The target is PurS, a subunit of phosphoribosylformylglycinamidine synthase from Synechococcales, and the binder is a nanobody.

Target sequence: MPRYQARVLVHLRPSVLDPAGEAARAAASRLGVEGVERLRIGKAVELEVEASDEAEARRNLELLSDRLLANPVIENWTLELTQS

Starting nanobody: EVQLVESGGGVVQPGGSLRLSCAASGFTFSLLGSYWYRQAAGIERELIASISIDGITEYVDSVKGRFTISRDNSENTMYLQMNSLRAEDTGLYYCARRYVKYIPGPPPRSRTESYWGQGTLVTVSS

Numbering is sequential along each chain, with no antibody scheme. The target's site includes charged helical residues (Glu54, Arg58, Glu62, Asp66, Arg67), a loop (Pro72, Val73) and a strand from Asn76 to Thr82. The nanobody's third binding loop, CDR3, pairs with that strand through backbone hydrogen bonds.

All structures and outcomes here are computed predictions, unverified by measurement. Each trial mutates the parent, the best nanobody so far.

## Trial 1: positions 32, 102, 107 and 108

Leucine 32 to threonine, tyrosine 102 to glutamine, proline 107 to lysine and proline 108 to histidine together compute as negative for binding. In the parent, these positions meet target Asp66, Arg58, Glu80 and Leu81, respectively. The variant cannot be placed reliably, leaving the cause open, and the parent stays.

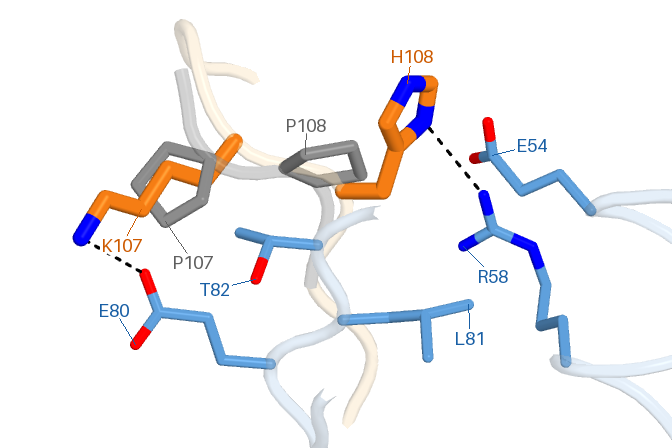
Proline 108 to histidine and proline 107 to lysine near target Glu80 and Leu81, with old side chains gray, new ones orange and target residues blue. Only one of the repeated predictions is pictured each time, with dashes for its possible hydrogen bonds; the text goes by what most predictions agree on, which may be fewer bonds.

## Trial 2: positions 30, 101, 108 and 112

Serine 30 to aspartate, lysine 101 to glutamine, proline 108 to serine and threonine 112 to isoleucine are flagged for a predicted affinity gain. Ser108 keeps the backbone bond with target Leu81 and adds hydrogen bonds to target Glu54, Arg58 and the Leu81 backbone. Ile112 gives up threonine's side-chain hydrogen bonds but stays against target Asn76 and Trp77 and reaches Asp66. Either could explain the gain, while positions 30 and 101 make no lasting contact. All four mutations carry forward.

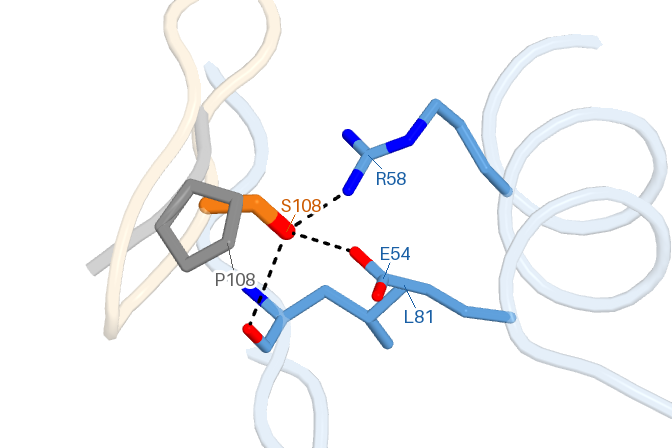
Proline 108 to serine, with target Glu54, Arg58 and Leu81.

## Trial 3: positions 98 and 112

The predicted verdict on arginine 98 to isoleucine with isoleucine 112 to histidine is greatly reduced binding. The parent's Arg98 forms a salt bridge with target Asp66, and its Ile112 rests against target Trp77. No dependable pose emerges, but isoleucine cannot replace that charge, and histidine may fit the strand poorly. Neither is kept.

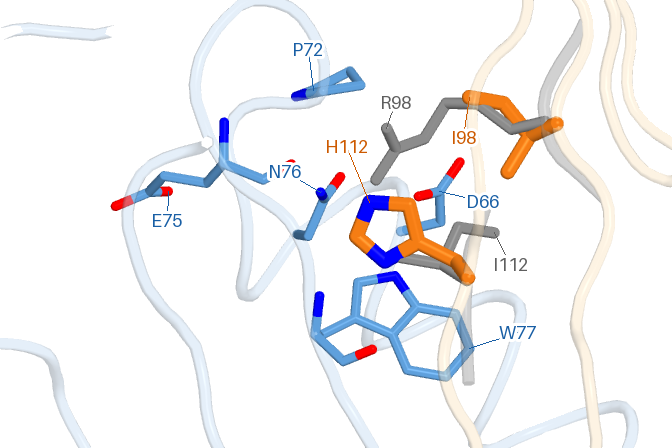
Arginine 98 to isoleucine and isoleucine 112 to histidine, overlaid on the parent's pose, with target Asp66 and Trp77.

## Trial 4: positions 58 and 102

Against the parent, glutamate 58 to methionine with tyrosine 102 to serine computes as strongly negative for binding. The pair removes the binder's salt bridge to target Arg67 and the ring lying against target Arg58. Either loss could matter, though the variant's placement is uncertain. The parent stands.

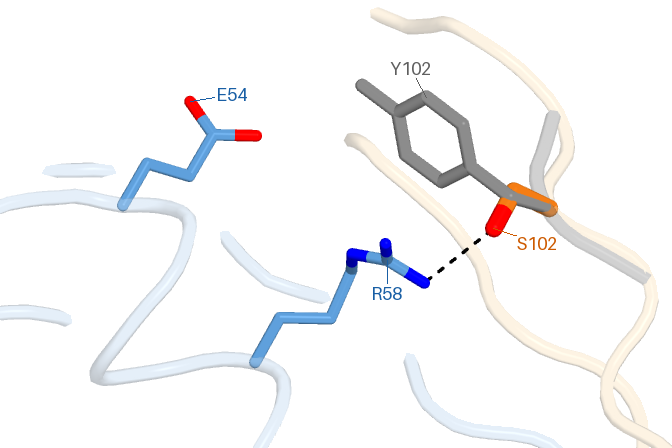
Tyrosine 102 to serine, with target Glu54 and Arg58.

## Trial 5: positions 98, 100, 107 and 110

Arginine 98 to tryptophan, valine 100 to tyrosine, proline 107 to tryptophan and serine 110 to tryptophan are flagged for a large predicted affinity loss. They remove the salt bridge to target Asp66 and the hydroxyl that bonds to target Arg58 and Glu62. Four bulky rings may also crowd the interface, but there is no trustworthy pose to check. All are dropped.

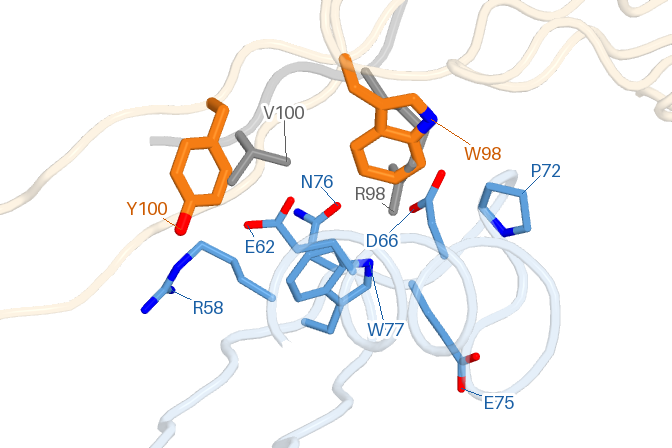
Arginine 98 to tryptophan and valine 100 to tyrosine, overlaid on the parent's pose, with target Glu62 and Asp66.

## Trial 6: positions 29 and 111

For phenylalanine 29 to serine with arginine 111 to isoleucine, the modelled verdict is greatly improved binding. Direct contacts explain little: position 29 has no stable target partner, and Ile111 only grazes target Trp77 and Thr78, whereas arginine lay against Thr78. Elsewhere, binder Arg45 and Trp116 gain contact with target Val73, while binder Arg98 loses its hydrogen bonds to target Glu75 and Asn76. Isoleucine favors extended backbones and might steady the strand pairing, but its effect is not isolated. Both mutations join the parent.

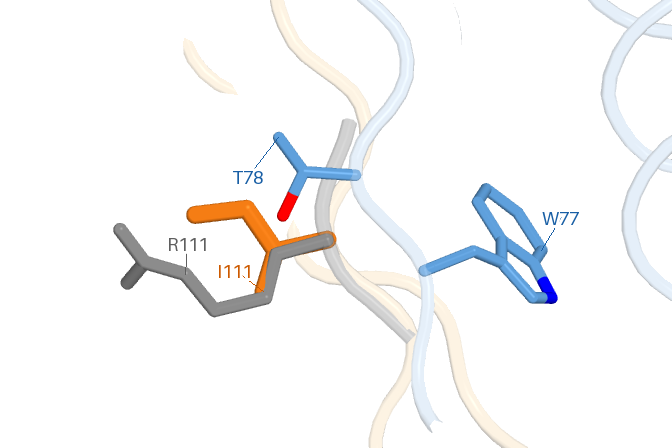
Arginine 111 to isoleucine, with target Trp77 and Thr78.

## Trial 7: positions 107 and 108

Proline 107 to leucine with serine 108 to methionine computes as strongly negative for binding. Leu107 settles against target Thr82 and Met108 against target Glu54, but the hydrogen bonds to Glu54 and target Leu81 vanish. Nonpolar contact seems a poor substitute at this end of the strand, and the parent stays.

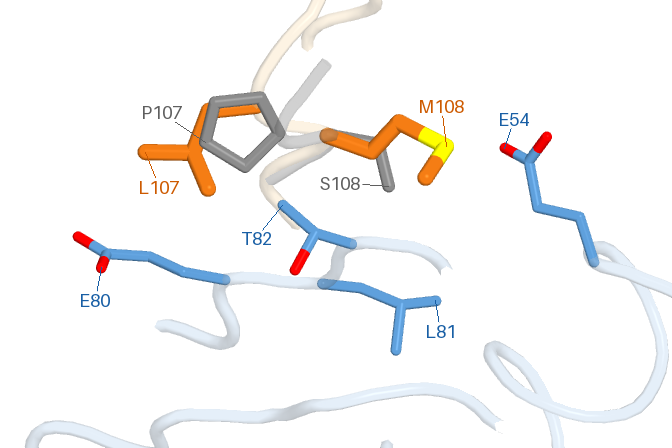
Serine 108 to methionine and proline 107 to leucine, with target Glu54, Leu81 and Thr82.

## Trial 8: positions 32 and 106

The flag on leucine 32 to asparagine with proline 106 to leucine is a large predicted affinity loss. Asn32 retains little of leucine's contact with target Asp66, while position 106 still just brushes target Thr82. The nanobody shifts, and its Val100 leaves target Glu62. Lost packing or a looser CDR3 could be responsible. Neither mutation is kept.

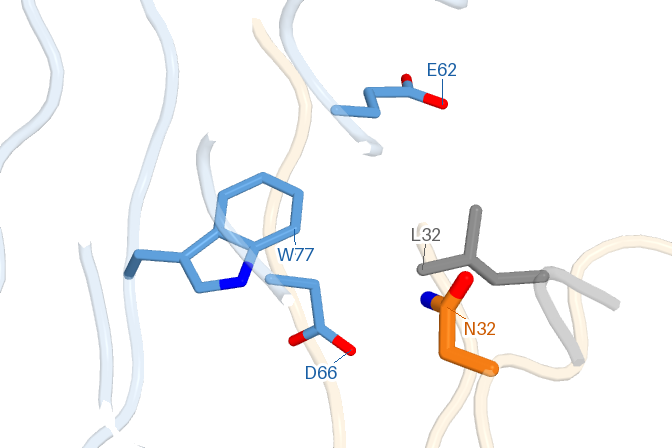
Leucine 32 to asparagine, with target Glu62, Asp66 and Trp77.

## Trial 9: positions 100 and 102

The computed verdict on valine 100 to lysine with tyrosine 102 to aspartate is sharply reduced binding. Lys100 gains a salt bridge to target Glu62, but Asp102 loses tyrosine's contact with target Arg58 despite its complementary charge. Contacts form elsewhere with target Asn76 and Pro72, while others to Asp66, Val73 and Glu54 break. The new charge pair apparently cannot offset the losses, and the parent stands.

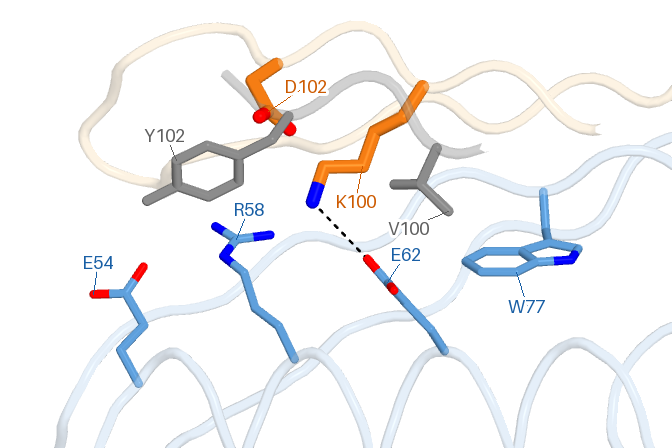
Valine 100 to lysine and tyrosine 102 to aspartate, with target Arg58 and Glu62.

## Trial 10: positions 102, 108, 110 and 112

Tyrosine 102 to glutamine, serine 108 to isoleucine, serine 110 to isoleucine and isoleucine 112 to glutamine compute as negative for binding. Backbone pairing survives, and the glutamines hydrogen-bond to target Arg58 and Trp77. However, the new isoleucines lie against target Glu54 and Glu62 without the serines' hydrogen bonds. Covering carboxylates with nonpolar groups is a plausible cost. The set is discarded.

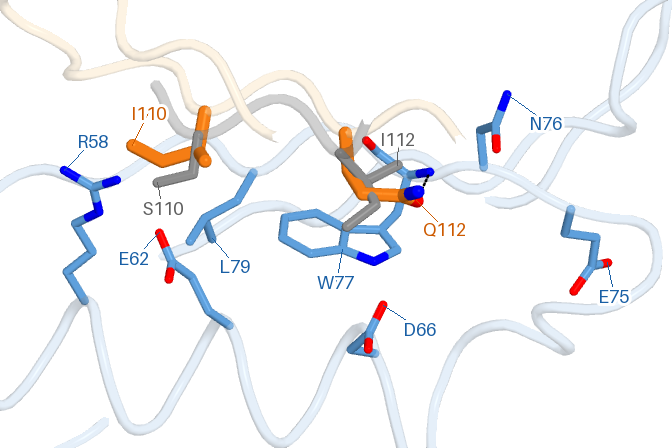
Serine 110 to isoleucine and isoleucine 112 to glutamine, with target Glu62, Trp77 and Leu79.

## Trial 11: positions 35, 98, 110 and 114

Tyrosine 35 to alanine, arginine 98 to glycine, serine 110 to alanine and serine 114 to isoleucine are flagged for a large predicted affinity loss. The parent's Tyr35 and Ser114 only skim the target, so removing the bonds from Arg98 and Ser110 to target Asp66 and Glu62 is the likelier cause. The variant has no settled pose to confirm this and is dropped.

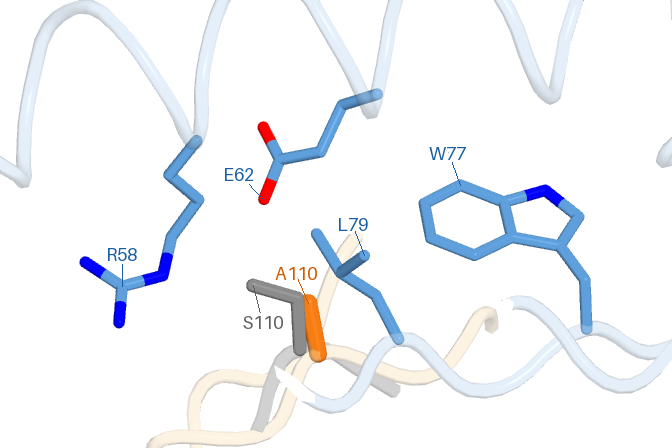
Serine 110 to alanine, with target Glu62 and Leu79.

## Trial 12: positions 33, 108, 112 and 114

For glycine 33 to arginine, serine 108 to proline, isoleucine 112 to serine and serine 114 to leucine, the predicted verdict is greatly reduced binding. Proline lacks the hydroxyl that bonds to target Glu54, and serine offers less surface to target Asn76 and Trp77. Without a reliable pose, the roles of Arg33 and Leu114 are unclear. The parent stays.

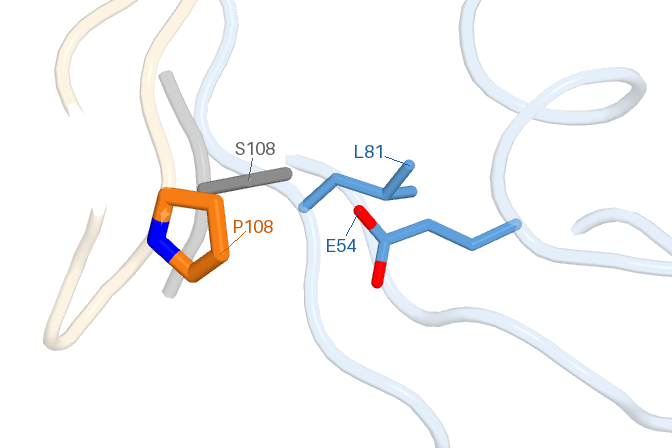
Serine 108 to proline, with target Glu54 and Leu81.

## Trial 13: positions 50, 98, 106 and 109

Serine 50 to arginine, arginine 98 to lysine, proline 106 to valine and arginine 109 to asparagine compute as strongly negative for binding. Arg50 brings positive charge near target Arg67. Lys98 preserves the salt bridge to target Asp66 but loses arginine's packing there and on target Pro72. Asn109 loosens contact with target Glu80, and position 106 remains peripheral. Repulsion and lost packing may both contribute, and nothing carries forward.

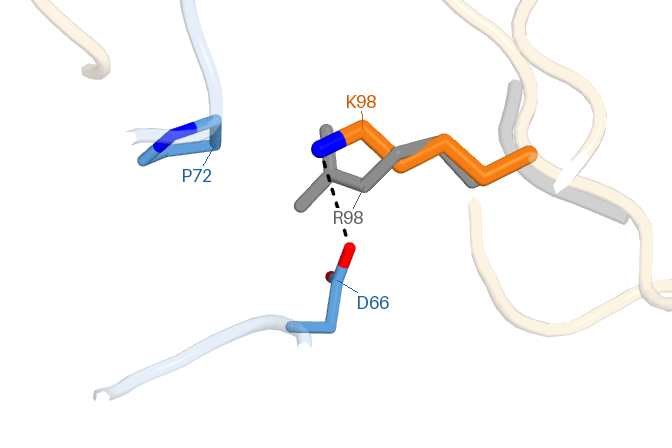
Arginine 98 to lysine, with target Asp66 and Pro72.

## Trial 14: positions 108 and 112

The flag on serine 108 to proline with isoleucine 112 to serine is a predicted affinity loss. Both positions keep their backbone pairing, but Pro108 loses the side-chain bonds to target Glu54 and Leu81, and Ser112 loses contact with target Asn76. The setback is milder than in trial 12, suggesting that Arg33, Leu114 or both added harm there. The parent is retained.

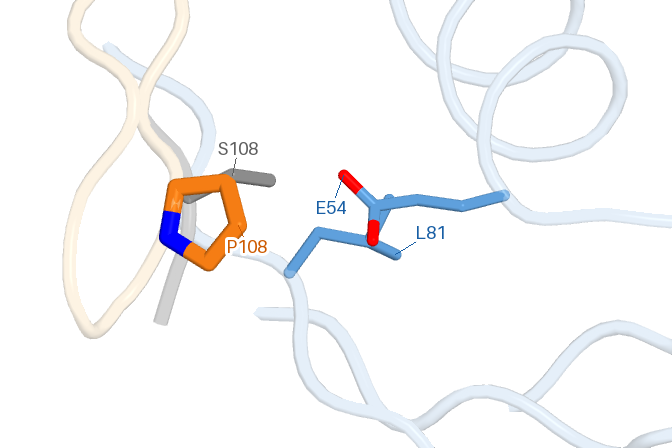
Serine 108 to proline beside target Glu54 and Leu81.

## Trial 15: positions 32, 35, 110 and 111

For leucine 32 to isoleucine, tyrosine 35 to arginine, serine 110 to aspartate and isoleucine 111 to asparagine, the modelled verdict is much weaker binding. The parent's Ser110 hydrogen-bonds to target Glu62, which aspartate could repel. The variant's position is unresolved, so the other mutations may matter as much. None is kept.

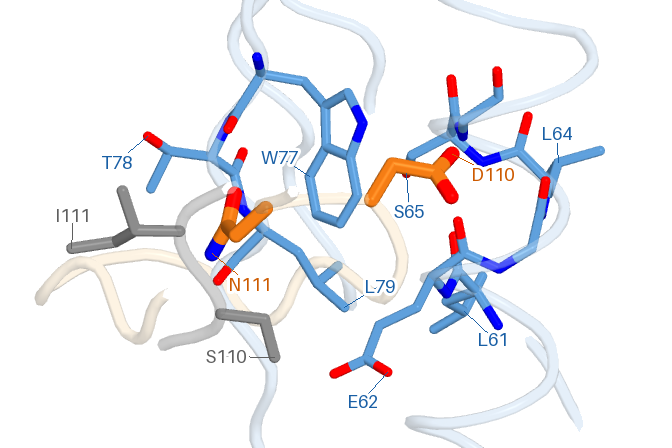
Serine 110 to aspartate and isoleucine 111 to asparagine, overlaid on the parent's pose, with target Glu62, Trp77 and Thr78.

## Trial 16: positions 33, 101, 108 and 112

Glycine 33 to arginine, glutamine 101 to lysine, serine 108 to proline and isoleucine 112 to serine compute as strongly negative for binding. Pro108 and Ser112 behave as in trial 14, so the extra loss points to the other pair. Lys101 finds no lasting partner, whereas Arg33 presses against target Arg67, making repulsion the likelier explanation. The parent stands.

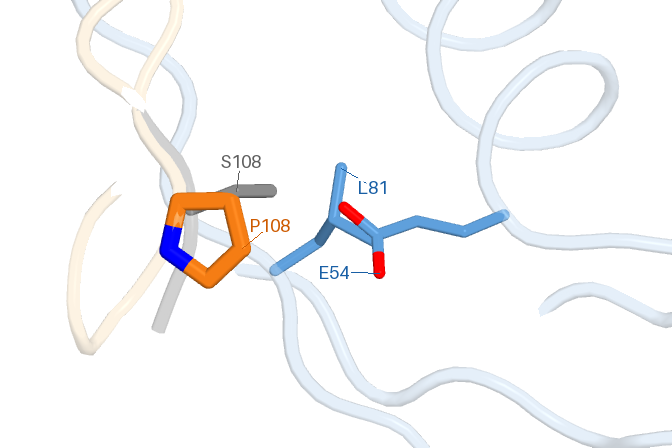
Serine 108 to proline, shown with target Glu54 and Leu81.

## Trial 17: positions 35, 98, 102 and 110

Tyrosine 35 to asparagine, arginine 98 to lysine, tyrosine 102 to lysine and serine 110 to tyrosine are flagged for a large predicted affinity loss. Lys102 could repel target Arg58, and Tyr110 puts a large ring where serine bonded to target Glu62. Both ideas rest on the parent's contacts, since the variant has no clear pose. The set is dropped.

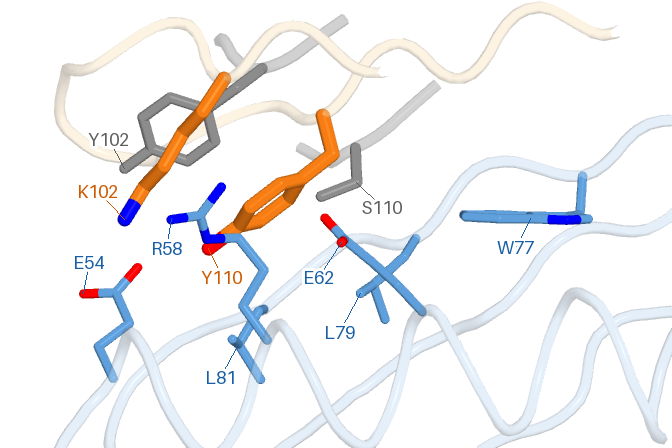
Serine 110 to tyrosine and tyrosine 102 to lysine, overlaid on the parent's pose, with target Arg58 and Glu62.

## Trial 18: positions 102 and 110

The predicted verdict on tyrosine 102 to phenylalanine with serine 110 to tyrosine is reduced binding. Tyr110 trades the hydrogen bond with target Glu62 for one with Glu54 and lies against target Arg58, which Phe102 no longer contacts. Binder Leu32 and Tyr37 lose their contacts with target Asp66 and Val73, suggesting that local gains come at the expense of the wider fit. The parent stays.

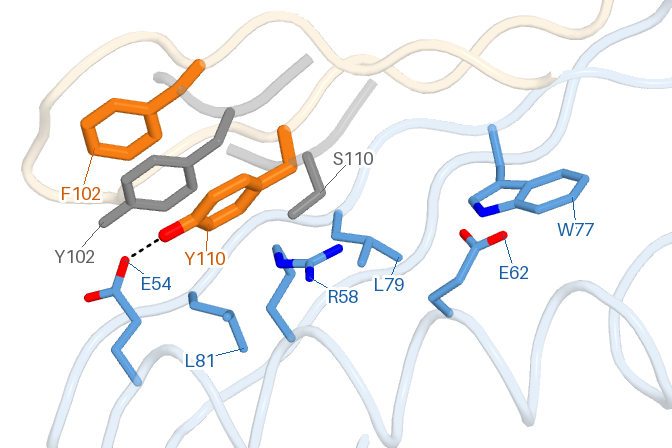
Serine 110 to tyrosine and tyrosine 102 to phenylalanine, with target Glu54, Arg58 and Glu62.

## The resulting design

The best design comes from trial 6 and is predicted to bind far better than the start. It carries Ser29, Asp30, Gln101, Ser108, Ile111 and Ile112, and its interface is modelled with moderate confidence.

Final nanobody: EVQLVESGGGVVQPGGSLRLSCAASGFTSDLLGSYWYRQAAGIERELIASISIDGITEYVDSVKGRFTISRDNSENTMYLQMNSLRAEDTGLYYCARRYVQYIPGPPSRSIIESYWGQGTLVTVSS

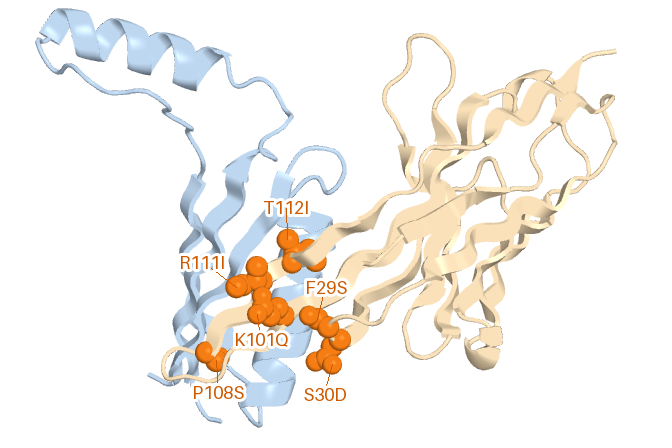
The final complex, with the target pale blue, the binder pale orange and side chains that differ from the start as orange spheres.

## What PurS wants from a binder

The predictions favor a CDR3 whose positions 108, 110 and 112 pair with the backbone of target Leu81, Leu79 and Trp77. Small hydroxyl side chains suit 108 and 110, where they reach target Glu54 and Glu62. Isoleucine appears to suit 111 and 112, though each arrived with other mutations.

Along the helical face, the favored binder sets Arg98 against target Asp66 and Pro72, and its own Glu58 opposite target Arg67. Binder Leu32, Val100 and Tyr102 supply nonpolar or aromatic packing on target Asp66, Glu62 and Arg58. Framework residues Tyr37, Arg45 and Trp116 surround target Val73.

The predictions disfavor arginine at binder positions 33 and 50, near target Arg67, as well as bulky replacements for Ser108 or Ser110 and the loss of Arg98 or Tyr102. Because every trial changes several residues, these single-position preferences remain inferences.